The target is biotin--[acetyl-CoA-carboxylase] ligase from unclassified Eubacteriales.

Target sequence: MKFNPTQTEMQEYKTIATDNIIFYNEIDSTNEEAKRLIRTDKLNEDAIVAEFQTAGKGTQGKSWASTSGKNILMTVVLKTKQEISEVQKITLIAGMSVYQVLGDYVDKDNMKIKWPNDIHINGKKICGILTESIRYNDELYLIIGIGVNINTKEFEEISGNVPTSLLIETGEIFSRKKIVLEIVDRIKENYNKYIVENGEFIEEYQNFLSK

Starting minibinder: MTSKEEAVKLLRKMLKNMEEYVKQALKENGLTEDDDFVIQFTPEAIKEAGLEEDGEEFEKLIDEMKQ

Predicted structure:
Amino acid sequence: MKFNPTQTEMQEYKTIATDNIIFYNEIDSTNEEAKRLIRTDKLNEDAIVAEFQTAGKGTQGKSWASTSGKNILMTVVLKTKQEISEVQKITLIAGMSVYQVLGDYVDKDNMKIKWPNDIHINGKKICGILTESIRYNDELYLIIGIGVNINTKEFEEISGNVPTSLLIETGEIFSRKKIVLEIVDRIKENYNKYIVENGEFIEEYQNFLSK
Amino acid sequence: MTSKEEAVKLLRKMLKNMEEYVKQALKENGLTEDDDFVIQFTPEAIKEAGLEEDGEEFEKLIDEMKQ
Repeated sequence: MKFNPTQTEMQEYKTIATDNIIFYNEIDSTNEEAKRLIRTDKLNEDAIVAEFQTAGKGTQGKSWASTSGKNILMTVVLKTKQEISEVQKITLIAGMSVYQVLGDYVDKDNMKIKWPNDIHINGKKICGILTESIRYNDELYLIIGIGVNINTKEFEEISGNVPTSLLIETGEIFSRKKIVLEIVDRIKENYNKYIVENGEFIEEYQNFLSK
Repeated sequence: MTSKEEAVKLLRKMLKNMEEYVKQALKENGLTEDDDFVIQFTPEAIKEAGLEEDGEEFEKLIDEMKQ
């Protein structure tokens, strides 16, 4: 049975929130919920996480599909004082951040950032990133949607590009909450370094990708 | 020029082109950076910004440097 929360039901999901994260069992899209919370002045958390998305958005005009309870479906929100011209690199920063986190779980030699938004392990997609920038009430928000396959054991074969997961690549089950927190922390750290403090991004990103 | 120098130059170009794409998209919709808006970085946006071929070349340069 699909769940479409009313206003009250959505507030109940927010009461489960811990550690600056809002948790939902089911939502249309974590990016869309982030925008709704921003536009109603109700977002105080760093991230929104869902077990299942009924209208998940991917890149390349495709939907992001995920098995409930096995993977990460999240949006990191950063409120910024920078101009939109200064934050165009956020998609690359997010990809770098997720790559760094996943590098603690899989051999980095097998992992590649696939331009512009994906991470692959051994040629199979494990992560997709969809960033949005929204201006509301003179504030600029960076909306960083992230899907990561963690504990899905099997994927349905559709159109030849079969995804992978940490479980498939390692044979182990992992704590999704721990990985969510690591991703949030790494994105905030890299955002601060490369956008707030205006650290050298272009050469460091190129060096990072080429080892 | 080395592959590293080419990759850096290409990445710098790609980021500048994405910035210009965003500015142009706002203008074409009668908006400024101070208006309320939403901008998504989708494959369609990458193609419209003229970044598809540059992105492929950048990946090629990175792959060459890793070998």

All structures and binding outcomes here are computed predictions, with no measurements behind them.

The first mutant carries the binder replacements Leu11Tyr and Phe37Asp. In the starting baseline, Leu11 of helix 1 rests against target Ile202 and Tyr205. Phe37, in the strand, contacts target Ile84, Arg135 and Leu140 and hydrogen-bonds to Arg135, backbone to backbone. The mutant is predicted to bind far less strongly. No reliable complex emerges, perhaps because tyrosine crowds one hydrophobic site or aspartate puts charge into the other.

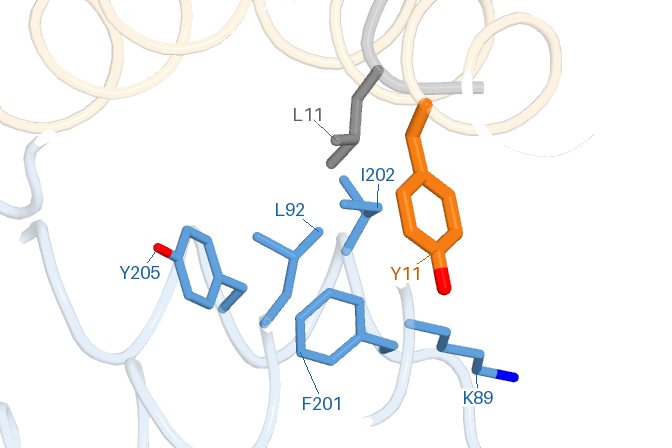
Leu11Tyr near target Leu92, Ile202 and Tyr205, with the old side chain gray, the new one orange and target residues blue. In every panel, a dashed line is a polar contact in that particular model; a bond that most other predictions lack is treated as absent in the text.

Val22Ile alters a helix 1 contact with target Ile84 and Gln88, while Glu44Ala, in helix 2, replaces a residue that only grazes target Gln60 and Gly61. Predicted binding is essentially unaffected, and the baseline stays. Ile22 retains only Ile84 and Ala44 has no steady partner, suggesting some tolerance at both positions.

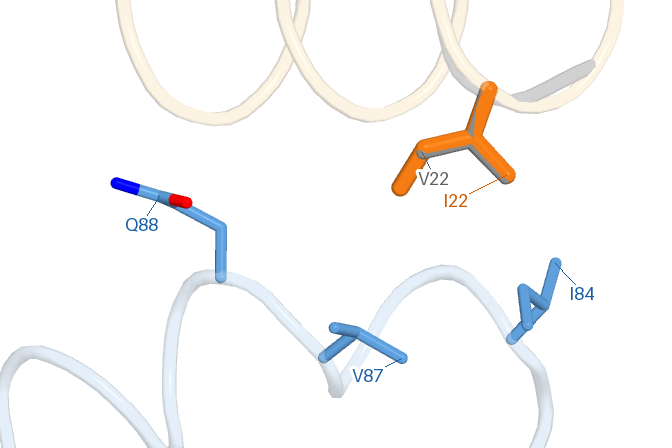
Val22Ile beside target Ile84, Val87 and Gln88.

Asp36Phe replaces a loop residue that touches target Arg135 and hydrogen-bonds to the Asn137 backbone. Ile62Leu alters a helix 3 contact with target Leu209 and Ser210. The mutant shows much poorer modelled binding. It has no dependable pose, and losing the aspartate's hydrogen bond may contribute.

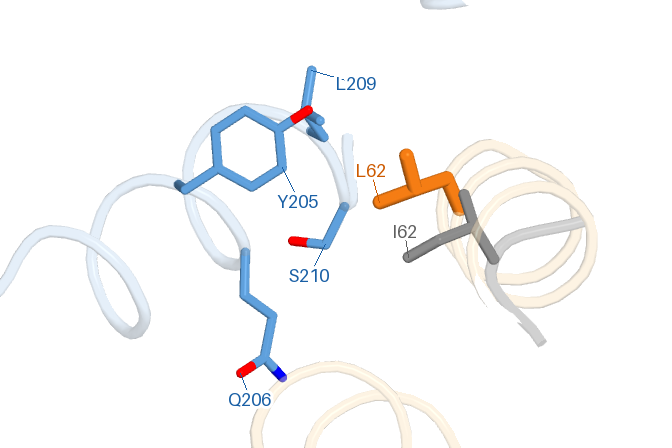
Ile62Leu among target Tyr205, Gln206, Leu209 and Ser210.

Leu11Trp and Asp36Ile revisit the contacts with target Ile202 and Tyr205, and with Arg135 and Asn137, respectively. This mutant is expected to fall far short of the baseline. Its placement is uncertain; tryptophan may be too bulky, and isoleucine's side chain cannot hydrogen-bond.

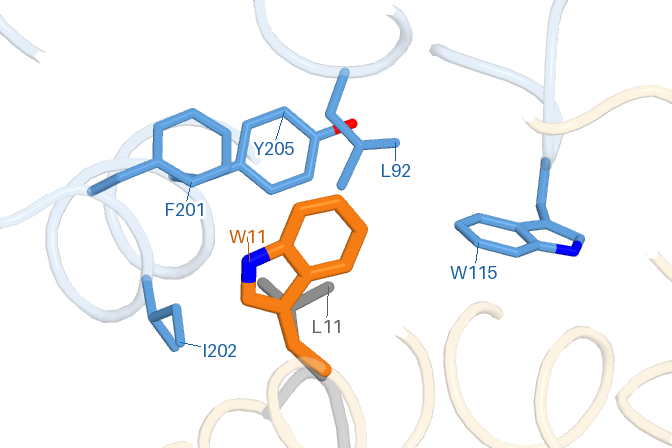
Leu11Trp, overlaid on the baseline pose, near target Trp115, Ile202 and Tyr205.

Glu19Asn changes a helix 1 residue lying against target Ser85, and Glu48Lys a helix 2 residue without steady contacts. The mutant is predicted to associate more readily and becomes the baseline, carrying both replacements forward. Asn19 adds a hydrogen bond to the target's Ser85 backbone and a contact with Gln88. Its short amide plausibly suits this site, though Lys48, still without a partner, could act through charge.

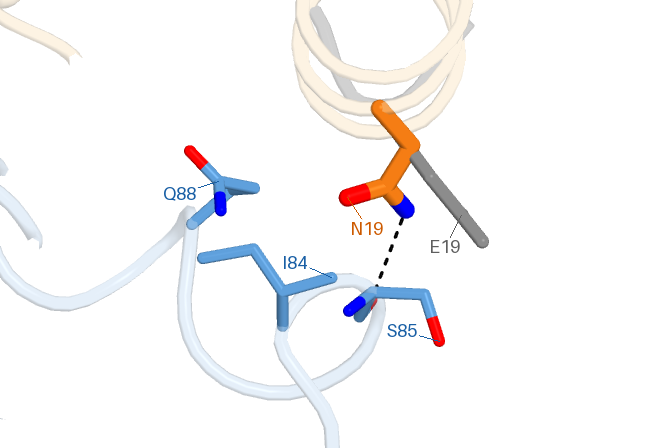
Glu19Asn beside target Ile84, Ser85 and Gln88.

Thr42Asn affects a loop residue grazing target Asn117 and Leu130, and Gly55Val a helix 3 residue grazing Trp115. The mutant is predicted to bind less strongly. Asn42 has no steady contact, Val55 presses on Trp115, and the binder shifts, losing its Glu33 hydrogen bond to target Arg135. There may be little room beside the tryptophan.

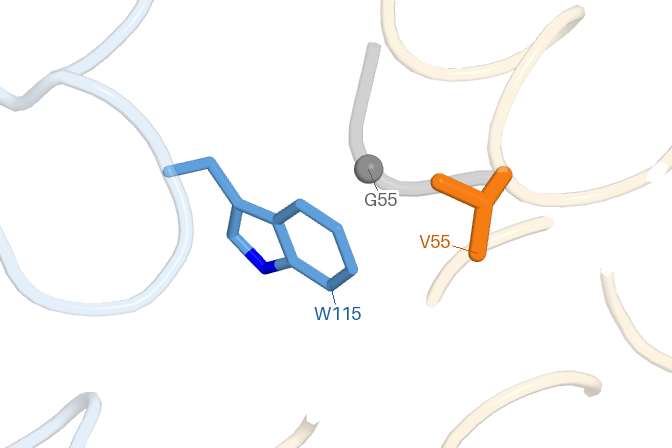
Gly55Val next to target Trp115.

Met14Leu alters a helix 1 contact with target Trp115. Glu59Gln neutralizes a helix 3 residue that forms a salt bridge with target Lys114 and hydrogen-bonds to the Trp115 backbone. Predicted binding suffers. Leu14 still reaches Trp115 and Gln59 keeps the hydrogen bond, leaving the lost salt bridge a likely cost.

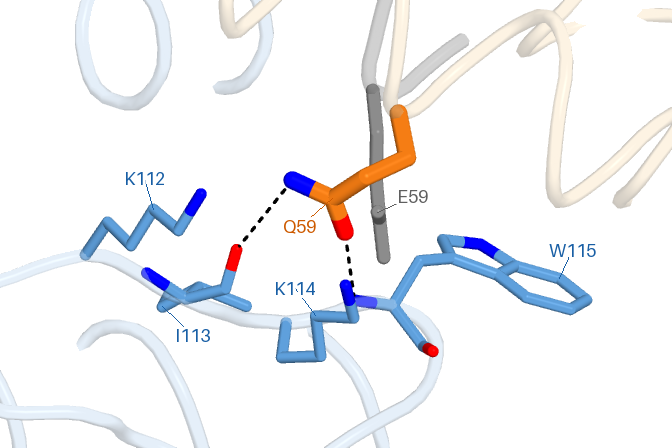
Glu59Gln near target Lys112, Lys114 and Trp115.

Glu33Asp shortens a loop residue that touches target Ile84, lies near the like-charged Glu83 and bonds through its backbone to Arg135. Phe37Gln removes the ring contacting target Ile84, Arg135 and Leu140. The mutant shows poorer computed binding. Asp33 gains a salt bridge with Arg135, but Gln37 loses Leu140 and switches backbone partner to Ser133, suggesting a displaced strand.

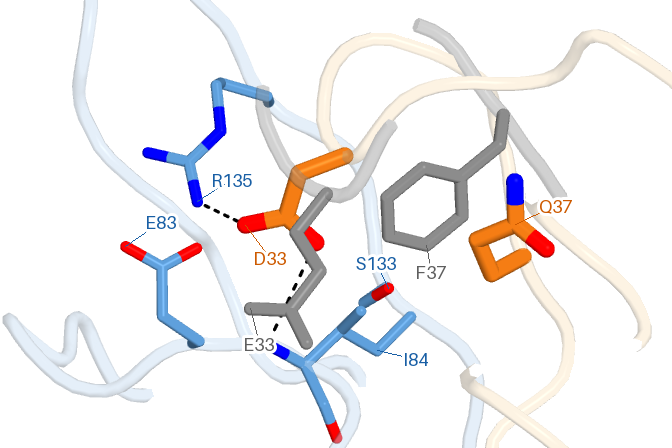
Phe37Gln and Glu33Asp, with the old binder overlaid on the new pose, near target Ile84, Ser133 and Arg135.

Lys4Arg changes a helix 1 contact with target Gln206. Asp36Tyr replaces the residue now touching target Arg135 and Tyr136 and bonding to Asn137. The mutant is expected to fall well below the baseline. Arg4 hydrogen-bonds to target Gln206 and Asn207, but Tyr36 loses the Asn137 bond, and binder Phe37 its pairing with Arg135. Aspartate may therefore help position the strand.

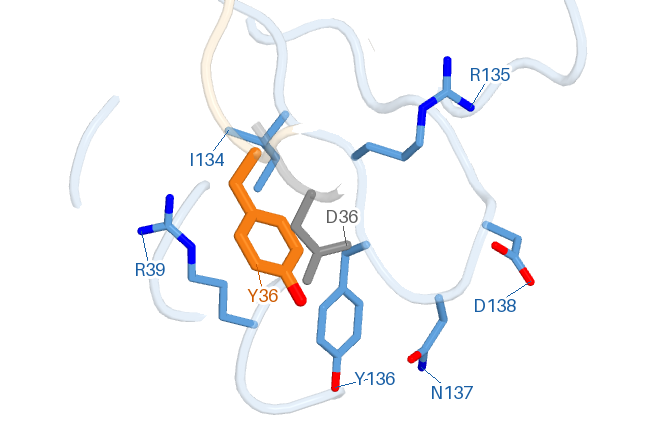
Asp36Tyr near target Arg135, Tyr136 and Asn137.

Glu33Lys reverses the charge near target Glu83, Ile84 and Arg135, while Gly55Ala adds a methyl group beside Trp115. The mutant is predicted to associate less readily. Ala55 still only grazes Trp115, and Lys33 touches Arg135 without the backbone bond. The pose shifts and binder Asp36 loses its partners, so removing the like-charge pairing with Glu83 apparently does not suffice.

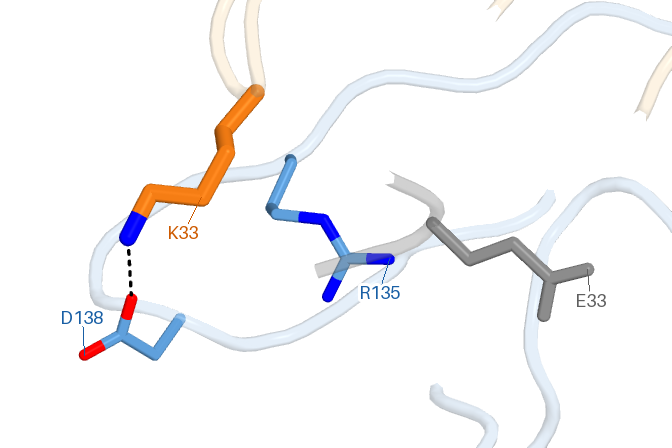
Glu33Lys, with the old binder overlaid on the new pose, near target Arg135 and Asp138.

Glu33Lys recurs with Gly55Tyr, again altering the residues beside target Arg135 and Trp115. This mutant is expected to bind less strongly. Tyr55 lies against Trp115, Lys33 scarcely reaches Arg135, and the binder moves. Lysine may be repelled by the arginine, although its effect cannot be separated from enlarging position 55.

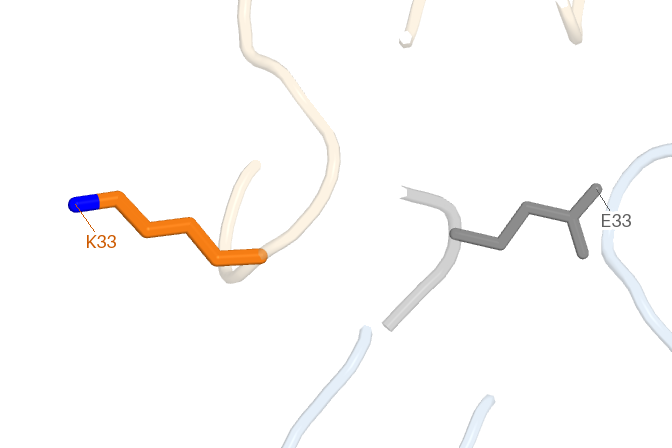
Glu33Lys, with the old binder overlaid on the new pose and no target residue close enough to draw.

Asp36Ser and Phe37Leu shrink the neighbors that together engage target Ile84, Arg135 to Asn137, and Leu140. Predicted binding suffers. Ser36 bonds instead to target Lys35 and Glu132, and Leu37 pairs with Ser133 without the former side-chain contacts. The strand appears to slip despite retaining a hydrophobic residue.

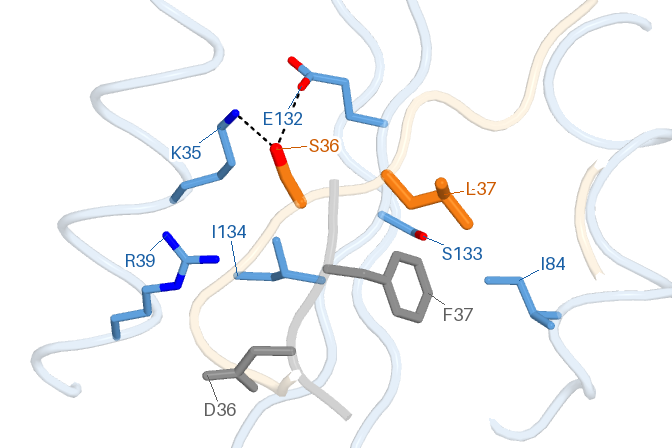
Asp36Ser and Phe37Leu, with the old binder overlaid on the new pose, near target Lys35, Glu132 and Ser133.

Leu11Tyr returns at the site against target Ile202 and Tyr205, now with Glu52Ile, at a helix 3 position that brushes Trp115. The mutant shows much poorer modelled binding. As with the earlier aromatic replacements at position 11, no credible pose results, consistent with a site too tight for a ring.

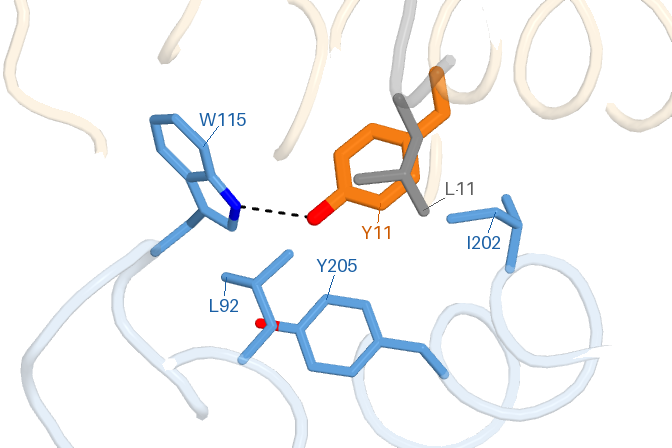
Leu11Tyr among target Leu92, Trp115, Ile202 and Tyr205.

Met14Lys introduces charge at the contact with target Trp115, and Phe37Tyr adds a hydroxyl to the ring contacting Ile84, Arg135 and Leu140. The mutant is expected to fall far short of the baseline. No convincing complex forms in the model; either polar group could be costly to bury.

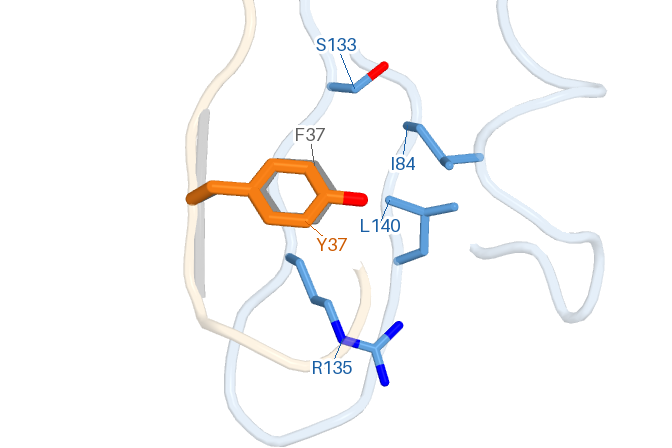
Phe37Tyr near target Ile84, Arg135 and Leu140.

Asp34Gln changes a loop residue grazing target Arg135 and Asp138, while Phe37Ile replaces the ring beside Ile84 and Leu140. The mutant is predicted to associate far less readily. Gln34 remains peripheral, and Ile37 merely brushes target Ser133, losing the backbone pairing. A branched side chain seems a poor substitute for the flat ring.

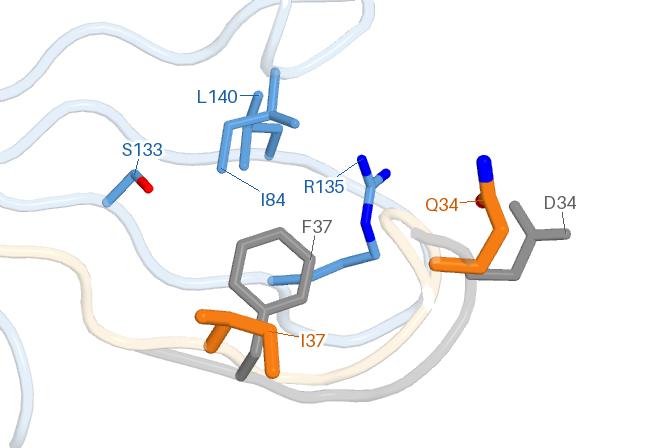
Phe37Ile and Asp34Gln near target Ile84, Ser133, Arg135 and Leu140.

Val38Ala trims a strand residue touching target Lys35 and Ile134, and Gln40Leu replaces one hydrogen-bonded to Glu132. The mutant is predicted to bind far less strongly. Both new residues contact only Glu132, without a hydrogen bond, so this face of the strand may need both nonpolar bulk and a polar partner.

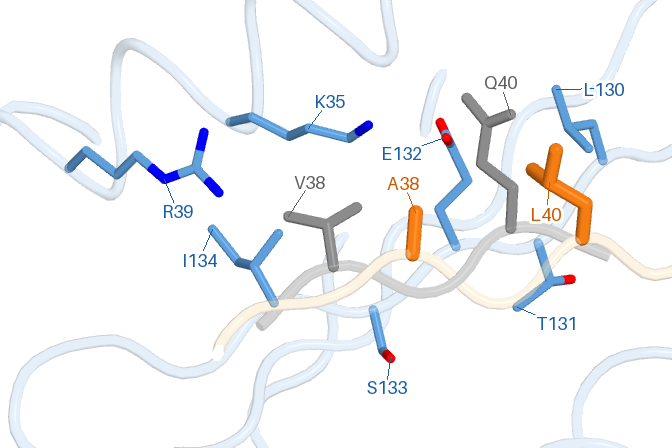
Gln40Leu and Val38Ala near target Lys35, Glu132 and Ile134.

Ala7Lys lengthens a helix 1 residue grazing target Gln206, and Phe37Asn removes the ring from Ile84, Arg135 and Leu140. Predicted binding suffers greatly. Lys7 hydrogen-bonds to Gln206, but the pose shifts, Asn37 pairs with target Ser133 and binder Asp36 loses its usual partners. The displaced strand likely outweighs the added bonding.

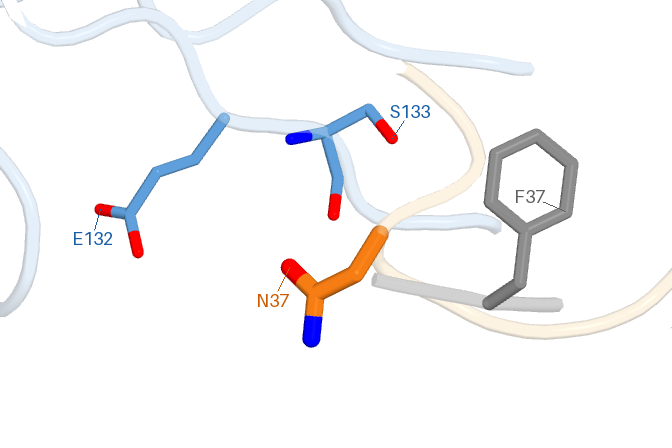
Phe37Asn, with the old binder overlaid on the new pose, near target Glu132 and Ser133.

Met14Phe and Leu15Ile change adjacent helix 1 residues, the former touching target Trp115 and the latter Lys89 and Ile202. The mutant shows better computed binding and becomes the baseline. Ile15 keeps the same partners, while Phe14 reaches target Thr91, Leu92 and Pro116 as well as Trp115. The ring plausibly fills a hydrophobic hollow, though neither replacement is tested alone.

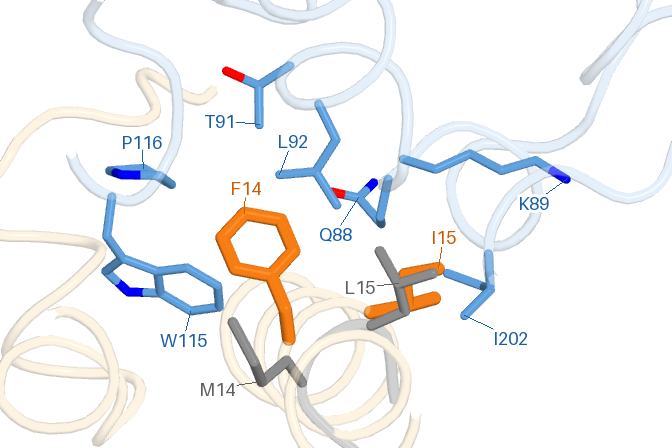
Leu15Ile and Met14Phe among target Lys89, Thr91, Leu92, Trp115, Pro116 and Ile202.

The best design overall carries Met14Phe, Leu15Ile, Glu19Asn and Glu48Lys. It has a confidently modelled interface and is predicted to bind far better than the start.

Final sequence: MTSKEEAVKLLRKFIKNMNEYVKQALKENGLTEDDDFVIQFTPEAIKKAGLEEDGEEFEKLIDEMKQ

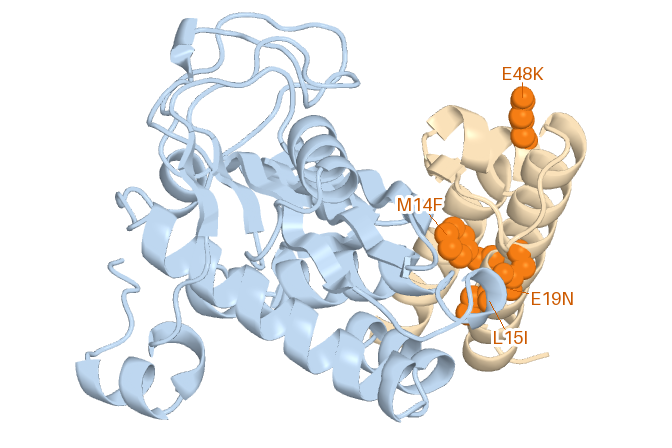
The final complex, with the target pale blue, the binder pale orange and side chains differing from the start as orange spheres.

Against this target, the predictions favor a first helix with leucine at 11 against target Ile202 and Tyr205, phenylalanine at 14 beside Leu92 and Trp115, an aliphatic residue at 15, and asparagine at 19 for the Ser85 backbone. They also favor a strand paired with target Thr131, Ser133 and Arg135, supported by binder Asp36, Phe37, Val38 and Gln40. In helix 3, acidic residues at 59 and 63 complement target Lys114 and Lys112, while binder Phe58 and Ile62 cover target Leu209.

Because every mutant carries paired replacements, individual preferences remain inferences. The predictions argue against aromatic rings at 11, lysine at 14 or 33, enlarging Gly55, neutralizing Glu59 and, most consistently, replacing Asp36 or Phe37.